A nanobody against a DUF1573 domain-containing protein

The target is a DUF1573 domain-containing protein from Bacteroidota, and the sequence used may represent just one domain.

Target sequence: MKHFWLRSFTWPLLLFFAIHTDGALVRWTNGTEHDFGELRLGRTAVHRFVFENTTSEPIVLQTVRTECGCTVADWSEEPIRPQQKSEVVIEFHADQSGYFRKKIKVYFDRQRRAELLWISGTVQ

The starting binder is this nanobody: QVQLVESGGGLVQAGGSLRLSCAASGFTFSEKSMYWYRQAPGKEREWVAAILADGGGAEYADSVKGRFTISRDNAKNTVYLQMNSLKPEDTAVYYCYVFPKGKYWGQGTQVTVSA

The site lies mainly on strands, across target residues 42–48, 72–75 and 84–91, where hydrophobic and charged side chains intermingle. Numbering is sequential along each chain and follows no antibody scheme. All structures and binding effects described here are computed, not measured. Each round applies its swaps to the baseline, the best binder so far.

Round 1 tries S33Y/Y97D. Ser33 in CDR1 hydrogen-bonds to target Glu91, and Tyr97 in CDR3 to target Asp74. The predicted outcome is a large loss. The variant cannot be placed reliably, but tyrosine may crowd the serine's space, and aspartate may repel target Asp74.

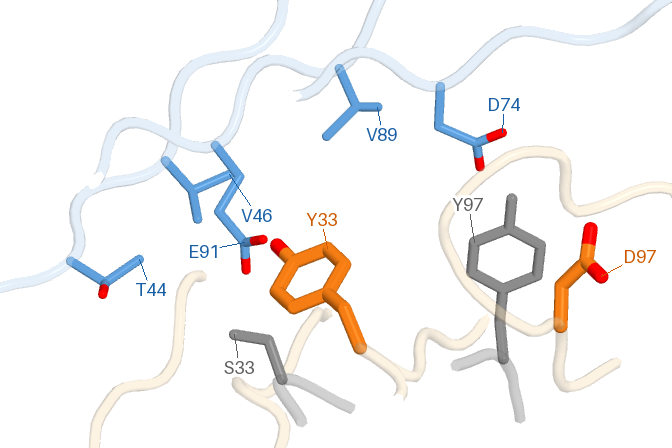
S33Y/Y97D near target Asp74 and Glu91, with old side chains gray, new ones orange and target residues blue. Here and below, any dashes link polar atoms that lie close in one sampled model; the text follows the consensus of the predictions, so the two can differ.

Round 2 pairs S33Y/G55I, replacing Ser33 again along with CDR2 Gly55, whose backbone hydrogen-bonds to target Arg43. The prediction amounts to a major setback, with no dependable bound structure. Tyr33 is common to both losses, though never tested alone.

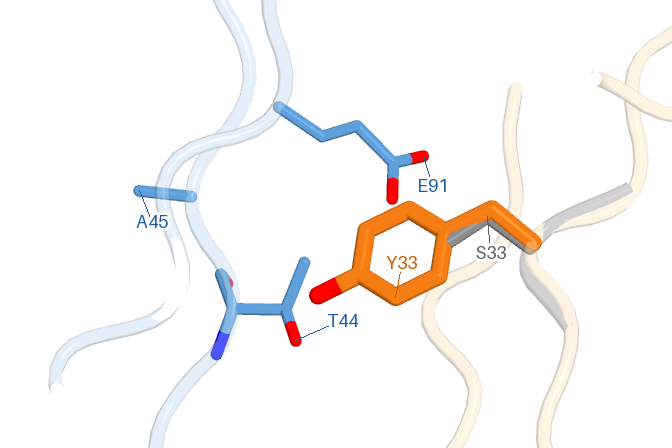
S33Y overlaid on the earlier design's pose, near target Thr44, Ala45 and Glu91.

In round 3, D54S/G102I alters CDR2 Asp54, which hydrogen-bonds to target Thr44, and CDR3 Gly102, whose backbone bonds to target Asp74. According to the prediction, this variant binds better, and it becomes the baseline. Ser54 only grazes target Gly42, Arg43 and Thr44, while Ile102 has no lasting partner. These contacts do not explain the gain.

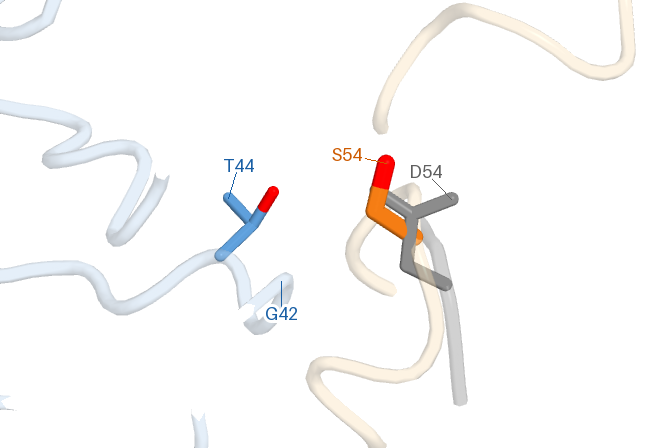
D54S beside target Gly42 and Thr44.

Round 4 brings S54D/G56D/P100R. Ser54 and Gly56 in CDR2 skim target Arg43 and Thr44, while CDR3 Pro100 rests against target Val72 and Asp74. The model reports severely impaired binding and no clear placement. Nearby opposite charges are apparently not enough, perhaps because the swaps disturb loop shape.

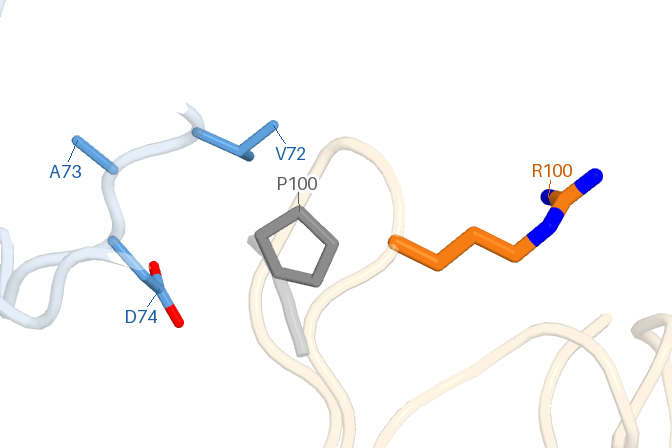
P100R overlaid on the earlier design's pose, near target Val72, Ala73 and Asp74.

Round 5 tests S33T/Y97W/K101R. Ser33 and Tyr97 hydrogen-bond to target Glu91 and Asp74 respectively, and CDR3 Lys101 brushes the latter. The trio probably leaves the nanobody binding far less tightly. Its position is unresolved, but each swap adds bulk, which this surface may not accommodate.

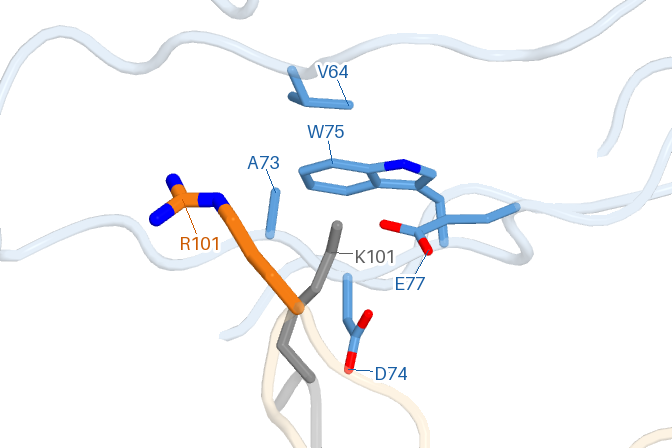
K101R near target Asp74, Trp75 and Glu77.

Round 6 makes P100G alone, removing the ring that lies against target Val72 and Asp74. Were the binder to adopt it, the expected result would be weaker binding. Gly100 gains a backbone hydrogen bond to target Asp74, which may not repay the lost packing and rigidity in this setting.

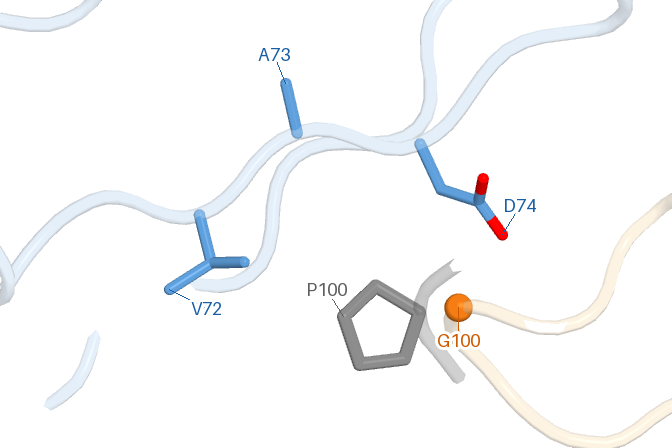
P100G beside target Val72, Ala73 and Asp74.

Round 7 combines Y35M/G55Y/E59I. Tyr35 in CDR1 contacts target Val89 and hydrogen-bonds to target Glu91, while in CDR2, Gly55 grazes target Arg43 and Glu59 leans on target Val46. The computed outcome is a heavy loss, without a trustworthy complex. Methionine cannot replace the tyrosine hydroxyl, though the other swaps could also contribute.

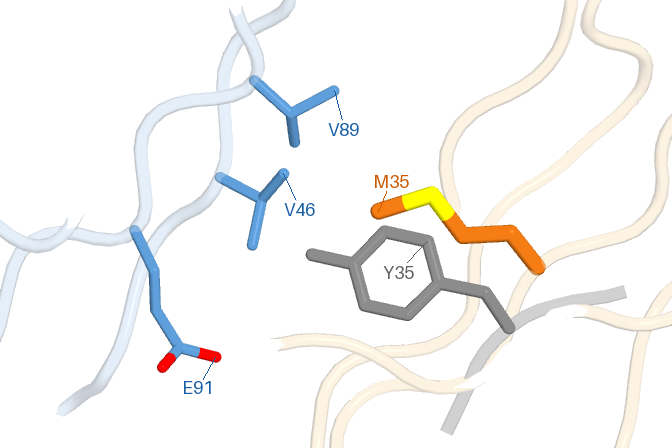
Y35M near target Val46, Val89 and Glu91.

Round 8 applies G55D/Y97H/P100G. Gly55 brushes target Arg43, Tyr97 bonds to target Asp74, and Pro100 sits against target Val72 and Asp74. In sum, the prediction is an improvement, and all three enter the baseline. Asp55 forms a salt bridge with target Arg40, His97 keeps the hydrogen bond, and Gly100 just reaches target Val72. Since P100G alone was unfavorable, its companions plausibly offset it or change its effect.

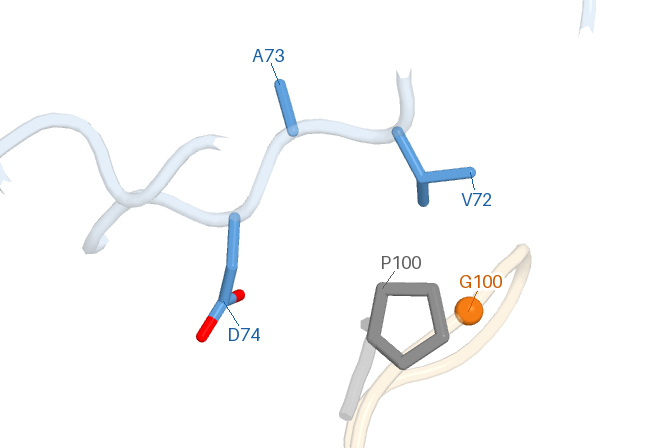
P100G beside target Val72, Ala73 and Asp74.

In round 9, Y35L/S54R replaces the tyrosine bonded to target Glu91 and the serine skimming target residues 42–44. This variant is predicted to bind worse than the baseline. Arg54 makes a salt bridge with target Asp95 and CDR3 contacts shift, but Leu35 loses regular contact with the target. The missing hydroxyl may outweigh the new charge pair.

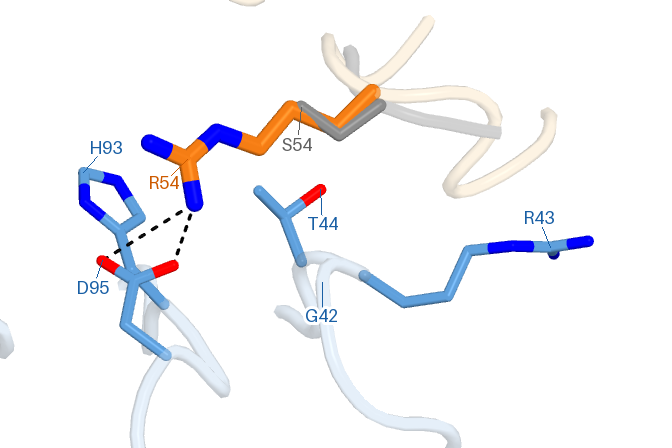
S54R near target Arg43, His93 and Asp95.

Round 10 tries L52E/H97N. Leu52 in CDR2 covers target Thr44, Ala45 and Val46, and His97 bonds to target Asp74. The model gives sharply impaired binding and an uncertain orientation. Burying a charge against that largely nonpolar patch is probably costly, and asparagine may substitute poorly for the ring.

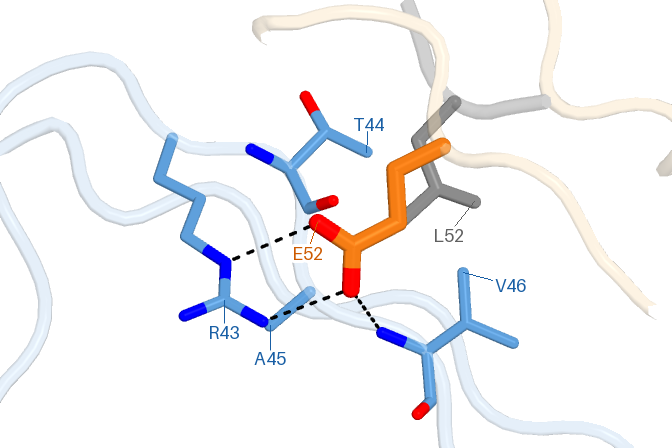
L52E near target Thr44, Ala45 and Val46.

Round 11 introduces L52I/S54Y/F99W. Leu52 lies over target residues 44–46, Ser54 grazes target residues 42–44, and CDR3 Phe99 nestles among target Val72, Ala73, Asp74, Val89 and Glu91. The binder is likely to hold much less tightly, and no convincing complex emerges. Shape may matter as much as hydrophobicity here, since isoleucine branches differently and tryptophan needs more room.

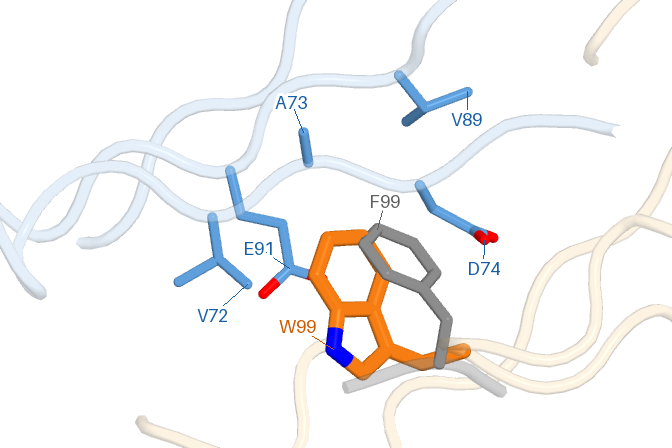
F99W among target Val72, Ala73, Asp74, Val89 and Glu91.

Round 12 makes G57S at a CDR2 position with no persistent target contact. Adopting it would bring a large predicted loss. Yet Ser57 brushes target Arg43, and binder Asp55 gains a salt bridge to that arginine. The contacts do not account for the result; the loop may need a backbone conformation that glycine adopts more easily.

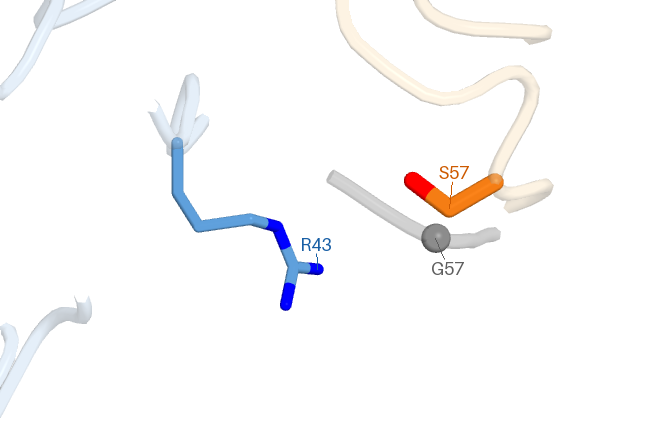
G57S near target Arg43.

Round 13 tests S33R/H97K, at the positions hydrogen-bonded to target Glu91 and Asp74 respectively. The modelled outcome is a steep loss, with no reliable docking. Although the charges complement both acids, these long side chains may overshoot partners that serine and histidine already reach.

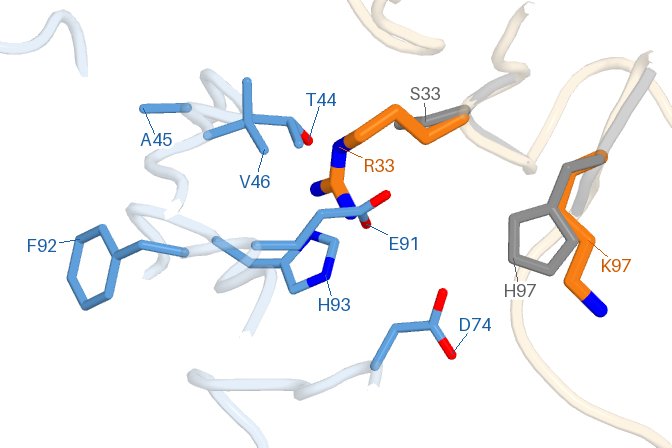
S33R/H97K overlaid on the earlier design's pose, near target Asp74 and Glu91.

In round 14, F99R/G100S replaces the phenylalanine seated by target Val72 and Val89 and the glycine grazing target Val72. The prediction is a severe setback, and the bound arrangement is unclear. Arginine probably suits the valines poorly, though serine's share is unknown.

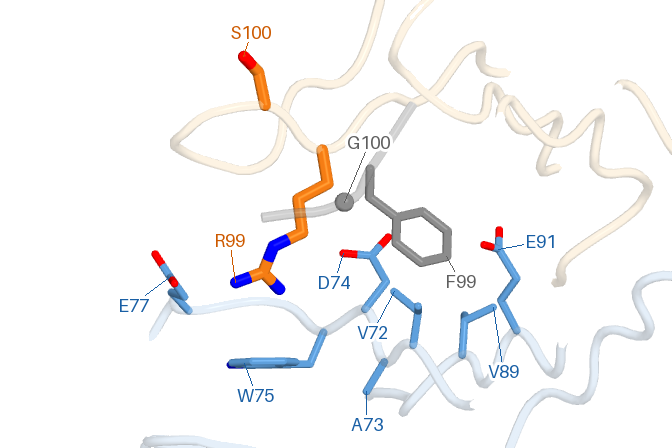
F99R/G100S near target Val72, Asp74, Val89 and Glu91.

Round 15 makes K32Y, at a CDR1 residue that does not consistently touch the target. The prediction has it binding better, so it joins the baseline. Tyr32 makes no sustained contact either, and binder Lys103 loses its packing against target Asp74. The benefit may be indirect, perhaps through support of the binder's loops.

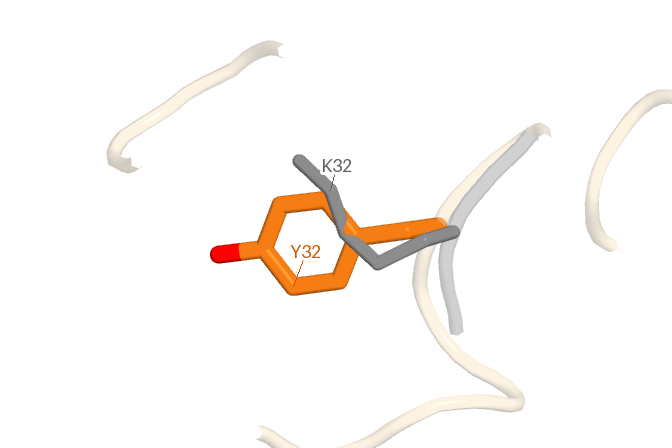
K32Y, with no target residue close enough to be drawn.

Round 16 tries Y32R/D55G. Tyr32 stands clear of the target, and Asp55 now only brushes target Arg43. The model indicates impaired binding. Neither new residue engages the target. Binder Tyr35, Gly100 and Ile102 gain contacts, but Leu52 leaves target Ala45, and Lys103 loses a salt bridge to target Asp74 and a hydrogen bond to the target Trp75 backbone. This rearrangement may explain the decline, though neither swap is isolated.

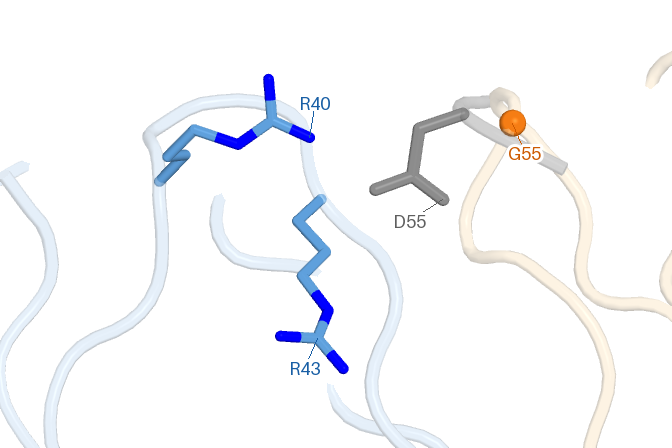
D55G near target Arg40 and Arg43.

Round 17 makes H97Q, replacing a ring that both presses against and hydrogen-bonds to target Asp74. It probably leaves the binder holding far less tightly. Gln97 keeps the bond but not the packing. Binder Trp47 and Ser54 gain contacts, while framework Tyr37 loses its bond to target Glu87 and Leu52 leaves target Ala45. The ring may help set the whole binder's position.

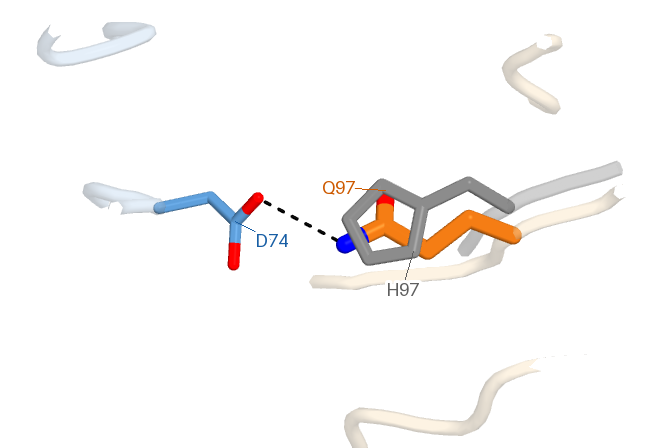
H97Q beside target Asp74.

The best design is therefore the round 15 baseline, carrying K32Y/D54S/G55D/Y97H/P100G/G102I. It has a confidently modelled interface and is predicted to bind far better than the start.

Final sequence: QVQLVESGGGLVQAGGSLRLSCAASGFTFSEYSMYWYRQAPGKEREWVAAILASDGGAEYADSVKGRFTISRDNAKNTVYLQMNSLKPEDTAVYYCHVFGKIKYWGQGTQVTVSA

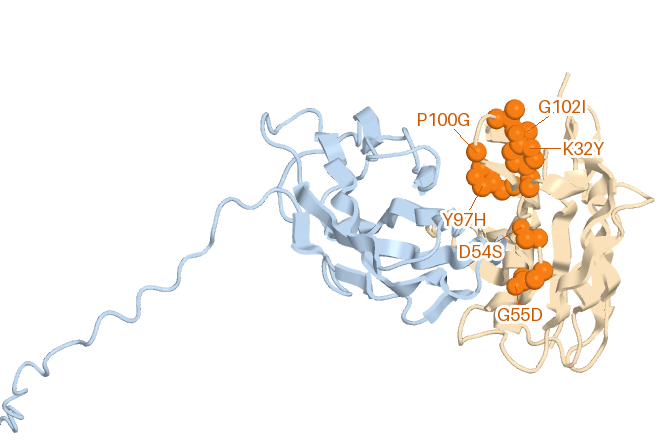
The whole final complex, with the target pale blue, the binder pale orange and side chains that differ from the start as orange spheres.

The predictions favor a binder that meets the target's acids with well-fitted hydrogen-bond donors: small Ser33 and aromatic Tyr35 at target Glu91, Tyr37 at target Glu87, and a ring at position 97, histidine in the best design, at target Asp74. Binder Lys103 adds a salt bridge to that aspartate and a bond to the target Trp75 backbone. Nonpolar packing comes from binder Phe99 by target Val72 and Val89, and Leu52 over target residues 44–46. Binder Glu44, Trp47 and Glu59 add contacts with target Gln84, Arg48 and Val46 respectively. Away from direct contact, the predictions favor tyrosine at binder position 32 and glycine at 57.

They disfavor variants that enlarge binder position 33, remove the hydroxyl at 35, give up the ring at 97, or put charge or a different shape at 52 or 99, although most of that evidence comes from combined swaps. An extra salt bridge does not by itself secure better predicted binding to this target.